How can a protein grip a helical surface where glycines leave little to hold, bulky aromatics stand beside them, and charges of both signs lie nearby? That was the problem posed by this site on the excreted virulence factor EspC from Cellulomonas sp. SLBN-39.

The target sequence was: MVSTPSTHPPDSSEAFERLLEDRGRALDAAGDTDGAGGLSSVRGLIWYAKGHEGVISATRAYTFASHRAEAYEQEADLYAHAGDVAREQVARRAAAAIRDVMAEGLGG

The starting binder, a nanobody, was: EVQLVESGGGLVQAGESLRLSCAASGSISRIHFVGWYRQPPGKQREGVAAIIDGKETLYAESVKGRFAISKANAKNTVYLQMNSLRPEDTAVYYCKVLAGSGDYWGQGTQVTVSS

Predicted complex (target, then binder):
């Protein structure tokens, strides 16, 4: 290699993971276990992906978060159509928590 | 204090099957994620299988079609059925649970597959 390599740190998922964990604990302490659960599902996917890929990018971690939030929103829409308000609200709180953390992490 | 206990490991011949179990010793709030992970000798820990909210399953490519994750809701027990075992499946297998009440790891169970 004849060029001097750039030494910028990789844009890893680690900062986002810490934010998910911190907010999850805060939501749980405040009694919002559905929101905390939503964040835990994203943390699980990130941890699983790291087991295959080693380090994953923040962008890829945000993609996992976005897909999980969408899945919860789709579930909530189905429950709303079925008149199951309790399950609808569980899914909506999970999705909202995910989207709130995503917005905060992007410099909110 | 809640502990996760993995069981079902052992020494088997290539081509044989094992069923791993992961059970909580106490109360855990709603479980949102369960993953099985393994630590092969001298290598980094790697994901094997996961189940999200008791519904969506994910598998490492190396185990698809051979391993199956399932959850027994009534007992808060998660299983990993491991068929057609190969020597490269040799590892300590861990169960990881993410719940509203916190994160939990088990102590691991050894699986050794002889050729």
């Amino acid at each position: 290699m004849v060029s001097t390599p750039s030494t910028h740190p990789p844009d890893s998922s680690e900062a986002f993971e810490r934010l998910l964990e911190d907010r999850g604990r805060a939501l749980d302490a405040a009694g919002d276990t559905d929101g905390a659960g939503g964040l835990s599902s994203v943390r699980g996917l990130i941890w699983y992906a790291k087991g295959h890929e080693g380090v994953i990018s923040a962008t890829r971690a945000y993609t996992f978060a976005s897909h999980r939030a969408e899945a919860y929103e789709q579930e909530a829409d189905l429950y709303a159509h079925a008149g199951d308000v309790a399950r609808e609200q569980v899914a909506r709180r999970a999705a909202a928590a995910i989207r709130d953390v995503m917005a905060e992490g992007l410099g909110g | 204090e809640v502990q996760l206990v993995e069981s079902g490991g052992g020494l088997v011949q290539a081509g044989e099957s094992l069923r791993l179990s992961c059970a909580a010793s106490g109360s855990i709030s709603r479980i949102h994620f369960v993953g099985w992970y393994r630590q092969p000798p001298g290598k980094q820990r790697e994901g094997v299988a996961a189940i999200i909210d008791g519904k969506e399953t994910l598998y490492a490519e190396s185990v698809k079609g051979r391993f199956a994750i399932s959850k027994a809701n009534a007992k808060n027990t998660v299983y990993l059925q491991m068929n057609s075992l190969r020597p490269e499946d040799t590892a300590v297998y861990y169960c990881k649970v993410l719940a509203g009440s916190g994160d939990y790891w088990g102590q691991g169970t050894q699986v050794t597959v002889s050729s």

All structures and binding effects here were computed, and none was tested experimentally. Numbering runs sequentially along each chain, without an antibody scheme.

Initially, the nanobody's CDR1 loop lay over target Gly37 and Gly44, CDR2 reached target Leu45, Tyr48 and Arg68, and CDR3 met target Arg43 and Trp47. Each variant introduced substitutions into the template, meaning the best nanobody so far.

## Variant 1: all three loops

Predicted binding with Phe33Leu, Asp53Ser and Ser101Thr worsened sharply. Binder Phe33 had covered target Gly44, while binder Asp53 had a salt bridge to target Arg68 and a hydrogen bond to target Tyr72. Losing the ring or the charge may have mattered, but the variant could not be placed reliably.

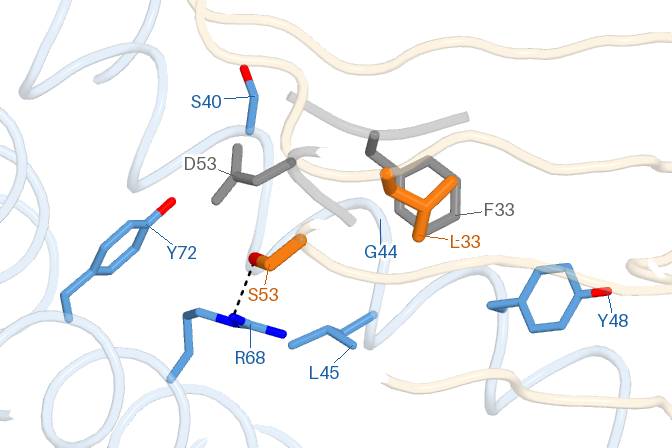
Phe33Leu and Asp53Ser are shown with target Gly44, Arg68 and Tyr72, with old side chains gray, new ones orange and target residues blue. Each close-up shows one of several predicted models, with close polar atoms joined by dashes; only those that persist from model to model count as bonds in the text.

## Variant 2: an isomer

With Ile52Leu and Ser101Ala, modelled binding went far down. Binder Ile52 had rested against target Leu45, whereas binder Ser101 only grazed target Asp28. No dependable pose emerged. Leucine keeps isoleucine's size but moves its branch, so shape may have mattered, though neither substitution was isolated.

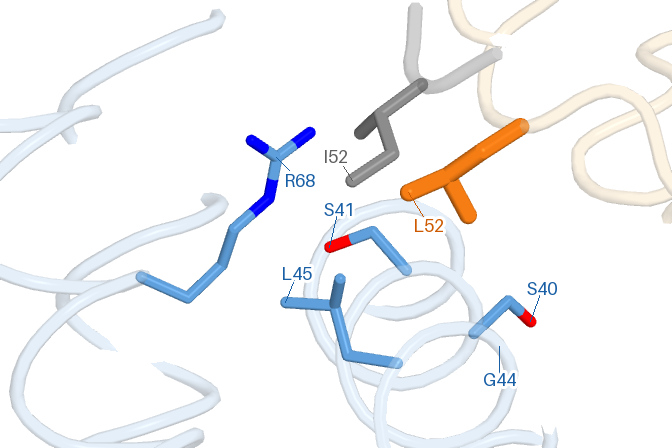
Ile52Leu is shown with target Ser41, Leu45 and Arg68.

## Variant 3: changing charges

Scoring Arg30Ser with Leu58Glu suggested much poorer binding. Binder Arg30 had scarcely reached target Asp34, but binder Leu58 had lain against target Tyr48. A carboxylate is costly to bury beside an aromatic ring, which might explain why no convincing complex formed.

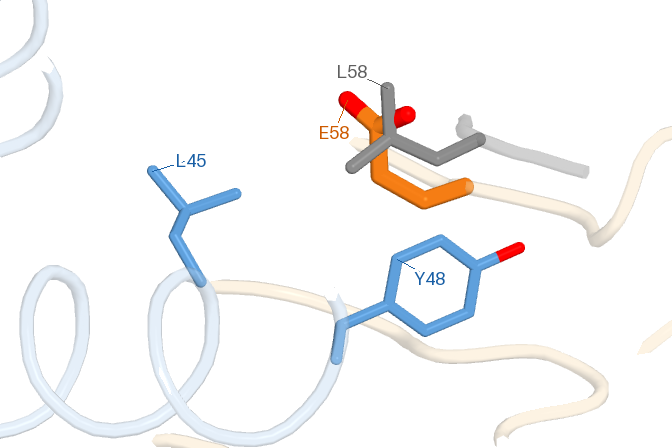
Leu58Glu is shown with target Leu45 and Tyr48.

## Variant 4: beside the aromatics

Leu58Asn with Lys96Arg was predicted to strongly disfavor complex formation. The original residues had touched target Tyr48 and Trp47, respectively. Asparagine offered less nonpolar surface and arginine a broader charged tip, but their contacts remained uncertain.

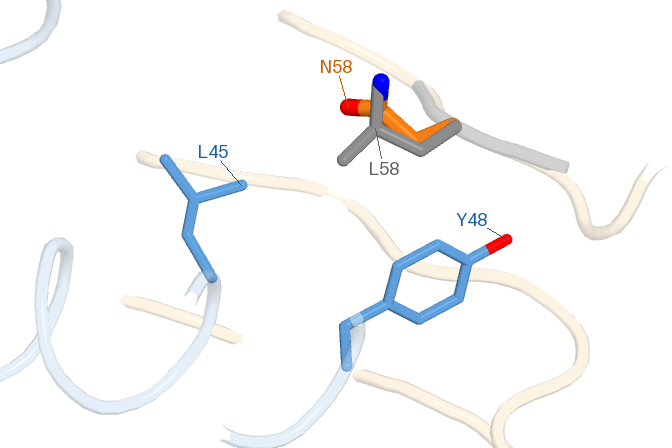
Leu58Asn is laid onto the template's pose beside target Leu45 and Tyr48.

## Variant 5: branched side chains

Leu58Val with Ser101Ile was predicted to be highly detrimental. Valine, though hydrophobic, may have been too short to reach target Tyr48, and isoleucine put hydrocarbon where serine had brushed target Asp28. Without a trustworthy pose, either explanation remained possible.

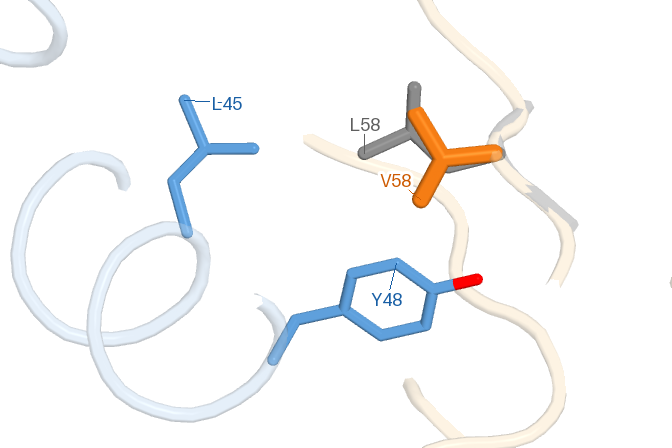
Leu58Val is overlaid on the template's pose with target Leu45 and Tyr48.

## Variant 6: larger CDR2 residues

Computed binding with Gly54Leu and Leu58Tyr improved. Binder Tyr58 kept leucine's contact with target Tyr48 and also reached target Leu45, plausibly because a ring spans more of that nonpolar patch. Binder Asp53 gained packing against target Tyr72. The new Leu54 found no consistent partner, although replacing glycine could have stiffened the loop. Both substitutions entered the template.

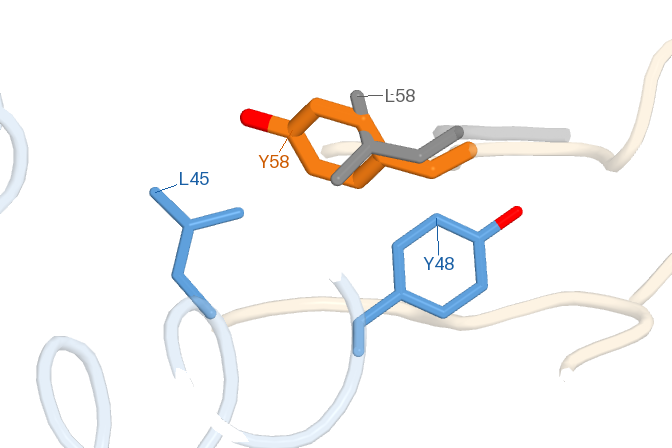
Leu58Tyr is shown with target Leu45 and Tyr48.

## Variant 7: glycine in, glycine out

With Phe33Gly, Gly35Glu and Tyr59His, expected binding dropped steeply. In this template, binder Phe33 had covered target Gly44, Trp47 and Tyr48. Glycine removed that ring, while glutamate added bulk and charge near target Trp47. Either could explain the lack of a settled pose; binder Tyr59 had made only glancing contact.

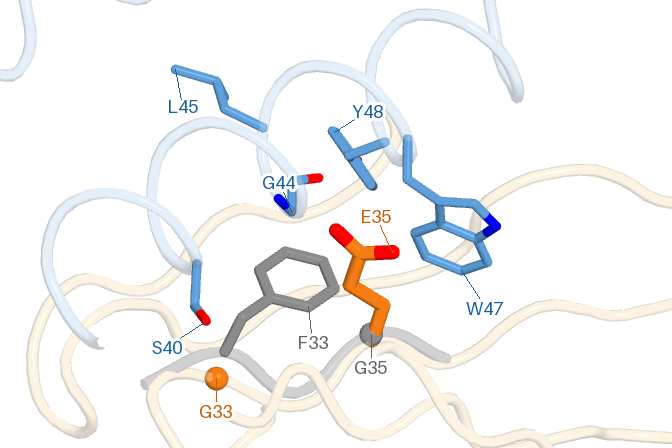
Phe33Gly and Gly35Glu are laid onto the template's pose with target Gly44, Trp47 and Tyr48.

## Variant 8: CDR2 and CDR3

Modelling Asp53Tyr, Tyr59Leu and Gly100Ser suggested far poorer binding. Tyrosine could not reproduce aspartate's salt bridge to target Arg68, and it needed much more room. The other two positions had hardly met the target, so position 53 was the natural suspect, although no reliable structure confirmed it.

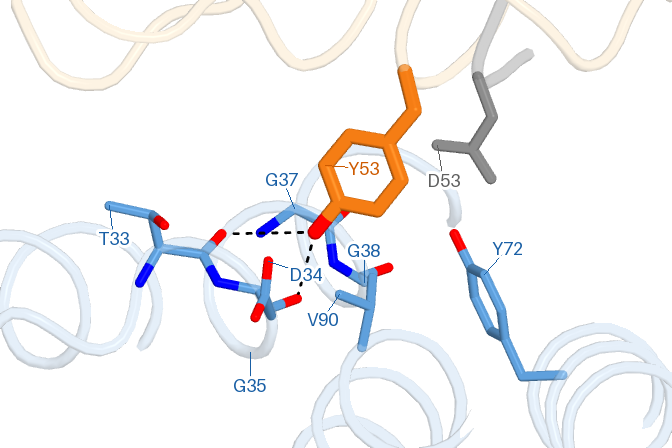
Asp53Tyr is shown with target Asp34, Gly37, Gly38 and Tyr72.

## Variant 9: replacing two rings

His32Gln with Tyr58Leu likely disfavored complex formation, by a large computed margin. Binder His32 had sat against target Gly37 and Ser40, and binder Tyr58 against target Leu45 and Tyr48. The variant's placement was uncertain. Since the starting design accommodated Leu58, the flexible glutamine may have contributed.

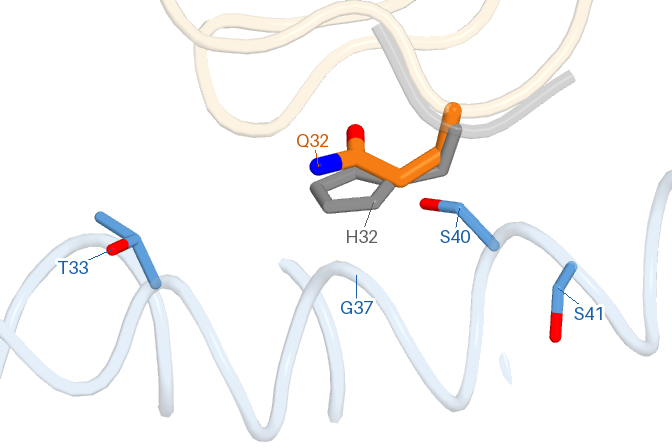
His32Gln is shown with target Gly37, Ser40 and Ser41.

## Variant 10: CDR2 charges

Asp53Ile with Lys55Tyr was predicted to be very damaging. The original residues had formed salt bridges to target Arg68 and Glu75, respectively. Neither replacement could pair with a charge, and no credible pose showed any compensating packing.

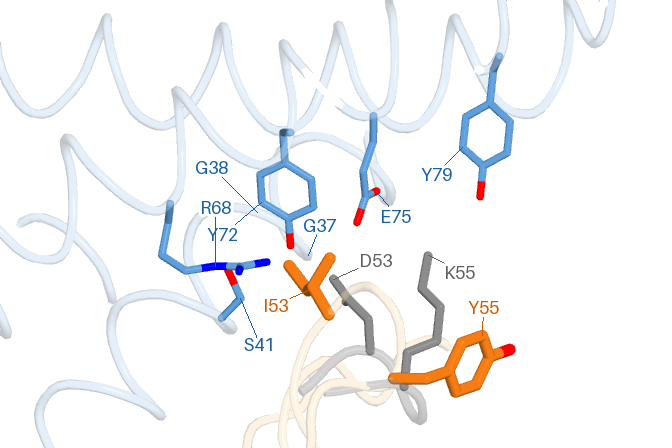
Asp53Ile and Lys55Tyr are overlaid on the template's pose with target Arg68, Tyr72 and Glu75.

## Variant 11: aspartate in, aspartate out

Modelled binding with Ile52Asp and Asp103His worsened greatly. Binder Ile52 had packed against target Leu45 and Arg68, and binder Asp103 had paired with target Arg43. The complex was poorly defined, perhaps because one substitution put charge against a leucine while the other removed a complementary charge.

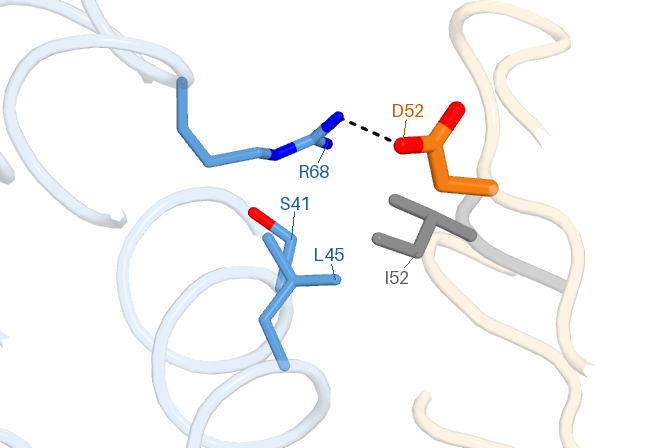
Ile52Asp is shown with target Ser41, Leu45 and Arg68.

## Variant 12: two glycines and a leucine

With Gly35Ala, Leu98Asn and Gly100Thr, predicted binding fell a long way. Binder Leu98 had leaned on target Ser40 and Arg43, packing that polar asparagine might not sustain. The glycines had skimmed target Trp47 and Asp28, so crowding was also possible. No firm pose distinguished these ideas.

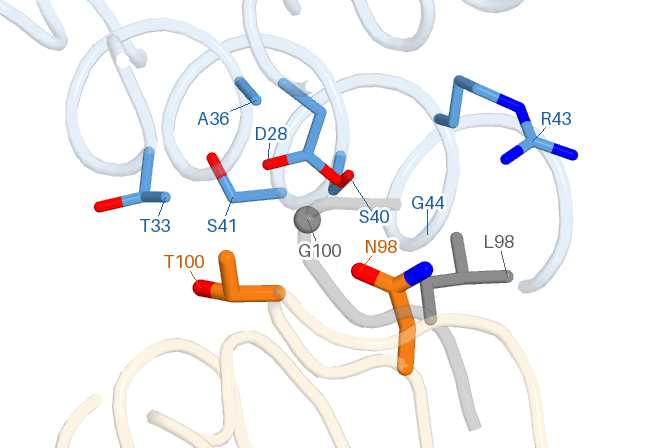
Leu98Asn and Gly100Thr are shown with target Asp28, Ser40 and Arg43.

## Variant 13: within CDR3

Evaluating Ser101Gly with Asp103Tyr pointed to much weaker predicted binding. Binder Ser101 had no regular partner in this template, whereas binder Asp103 had its salt bridge to target Arg43. As in variant 11, removing that acid accompanied an unresolved pose, suggesting that the pairing mattered.

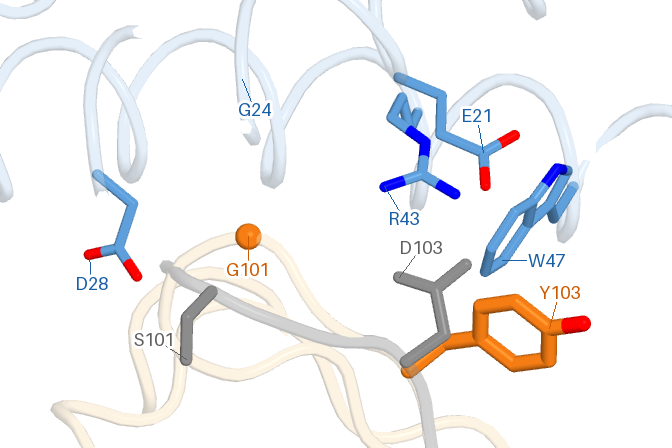
Asp103Tyr and Ser101Gly are shown with target Glu21, Asp28 and Arg43.

## Variant 14: compact side chains

Val34Ala, Ile52Val and Asp53Pro were predicted to strongly favor complex formation. Binder Val52 retained target Leu45 and Arg68 and added target Ser41. Binder Pro53 gave up aspartate's interactions, but its backbone accepted a hydrogen bond from target Arg68. Binder Ala34 made no lasting contact.

Elsewhere, binder Phe33 reached target Leu45 and binder Leu54 settled onto target Ala71 and Tyr72, while binder Trp105 left target Trp47. A trimmer, more rigid CDR2 may have seated more closely, though no substitution could take sole credit. The acid at position 53 was evidently dispensable in this setting. All three joined the template.

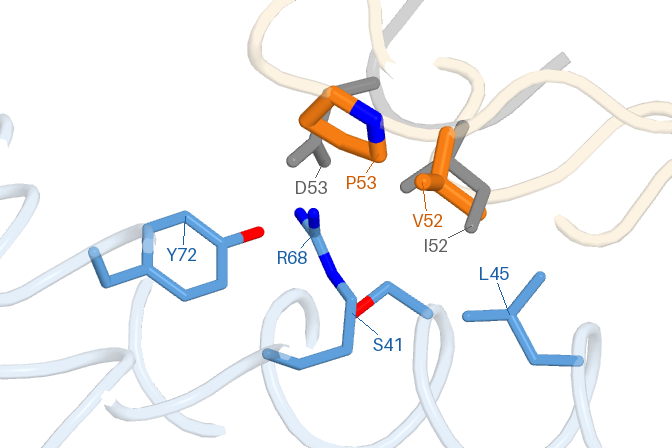
Ile52Val and Asp53Pro are shown with target Ser41, Leu45, Arg68 and Tyr72.

## Variant 15: small polar residues

Predicted binding with His32Asn and Gly102Ser improved. Binder Asn32 kept target Gly37 but lost target Ser40, and binder Ser102 had no stable contact. The gains appeared nearby: the backbone of binder Gly100 hydrogen-bonded to target Ser40, while binder Ser101 packed against target Arg25 and made a backbone hydrogen bond to target Asp28. The substitutions may have helped CDR3 settle, and both were carried forward.

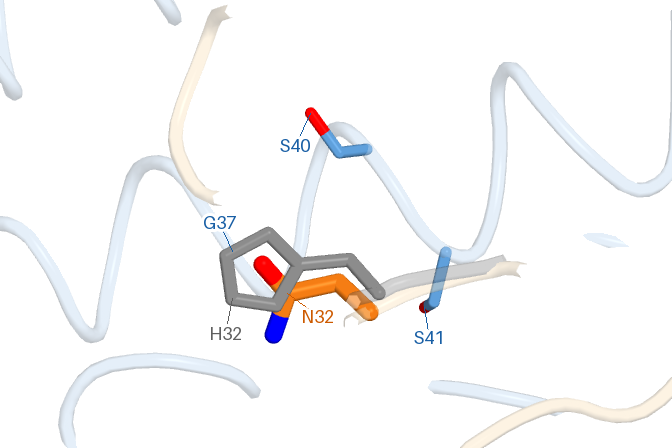
His32Asn is shown with target Gly37, Ser40 and Ser41.

## Variant 16: hydrophobic exchanges

With Tyr58Leu and Leu98Met, computed binding stayed about level. Binder Leu58 held target Tyr48 but lost target Leu45, and binder Glu56 lost its contacts with target His67. Binder Met98 kept target Ser40 and Arg43 and extended to target Gly44. Gains and losses may have cancelled, and the template was unchanged.

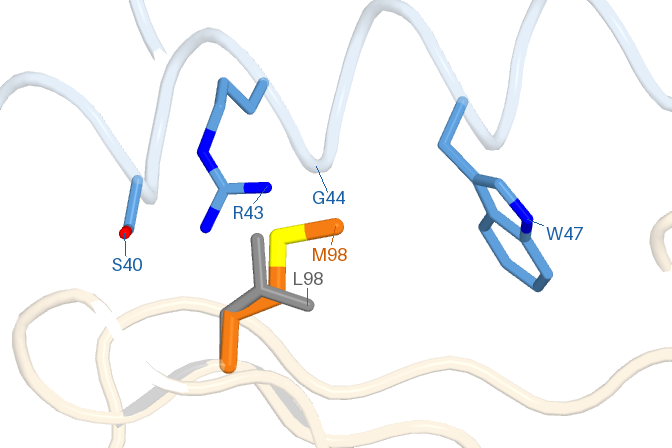
Leu98Met is shown with target Ser40, Arg43 and Gly44.

## Variant 17: proline and arginine

Scoring Leu54Pro with Asp103Arg suggested poorer binding. Binder Leu54 had covered target Ala71, Tyr72 and Glu75; proline merely brushed the last, and binder Pro53 lost its hydrogen bond to target Arg68. Binder Arg103 put positive charge beside target Arg43, replacing a salt bridge. Lost packing and repulsion probably both contributed.

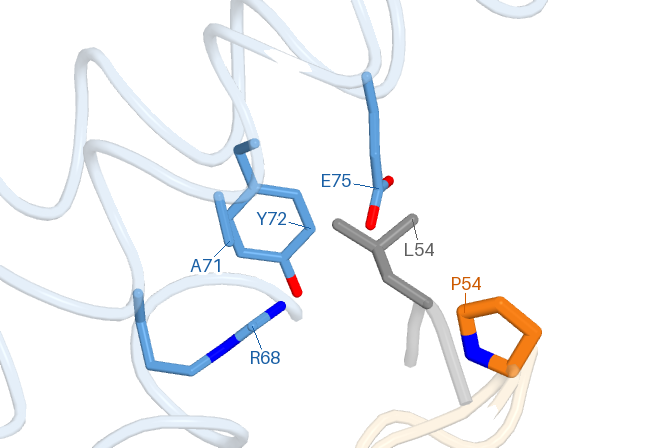
Leu54Pro is shown with target Arg68, Ala71, Tyr72 and Glu75.

## Variant 18: positions 30 and 52

Arg30Ser with Val52Ile was expected to disfavor the complex heavily. Binder Arg30 by now had a salt bridge to target Asp34, which serine lost. Binder Ile52, although larger than valine, kept only target Arg68, losing target Ser41 and Leu45. Binder Glu56 also left target His67. The extra carbon may have displaced the loop, and new packing by binder Tyr37 and Pro53 apparently fell short of compensating.

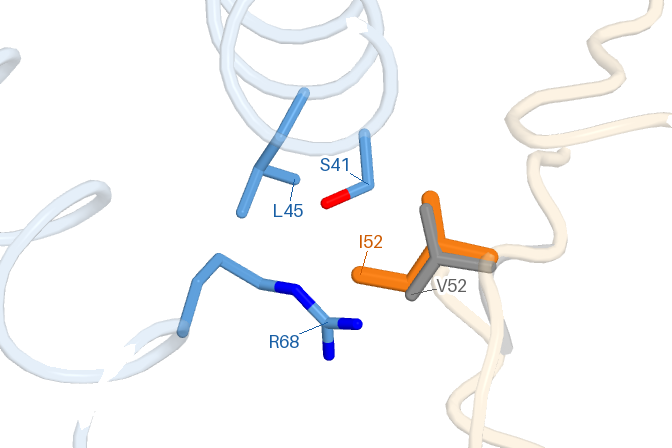
Val52Ile is shown with target Ser41, Leu45 and Arg68.

## Variant 19: aromatics to leucine

Phe33Leu with Tyr59Leu was predicted to be severely detrimental. The nanobody adopted a different pose, in which its Leu33 touched target Gly44 and Trp47 but no longer Leu45 or Tyr48. Binder position 59 lost its faint contact with target Tyr48. Leucine seemed unable to replace a flat ring over the target's glycine, consistent with variants 1 and 7, though none isolated position 33.

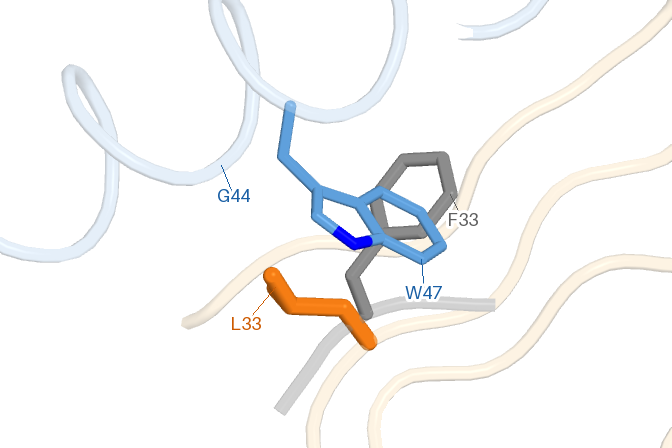
Phe33Leu is shown with target Gly44 and Trp47, with the old binder laid onto the new pose.

## What the predictions favored

The best design was variant 15, predicted to bind far better than the start. It carried His32Asn, Val34Ala, Ile52Val, Asp53Pro, Gly54Leu, Leu58Tyr and Gly102Ser.

Its sequence was: EVQLVESGGGLVQAGESLRLSCAASGSISRINFAGWYRQPPGKQREGVAAIVPLKETYYAESVKGRFAISKANAKNTVYLQMNSLRPEDTAVYYCKVLAGSSDYWGQGTQVTVSS

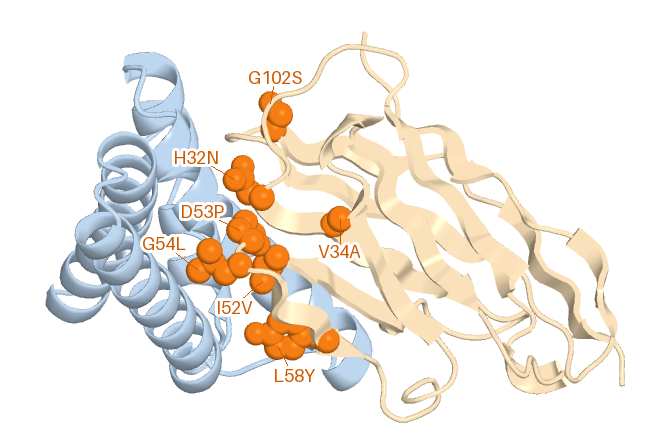
The final complex is shown with the target pale blue, the binder pale orange and side chains that differ from the start as orange spheres.

The predictions favored a nonpolar core: an aromatic ring at binder position 33 over target Gly44, Leu45, Trp47 and Tyr48; tyrosine at binder 58 against target Leu45 and Tyr48; and leucine at binder 98 beside target Ser40 and Arg43. Leucine at 58 with methionine at 98 did about as well. In CDR2, they favored compact Val52, rigid Pro53 and hydrophobic Leu54 together.

Around that core, they favored complementary charges, with binder Arg30, Glu56 and Asp103 facing target Asp34, Arg68 and Arg43, and small CDR3 residues that could hydrogen-bond to target Asp28 and Ser40.

They disfavored variants that removed the binder's ring at 33, put leucine or charge at 52, put glutamate, asparagine or valine at 58, or lost the acid at 103. Because substitutions always came in groups, each of these preferences remained an inference.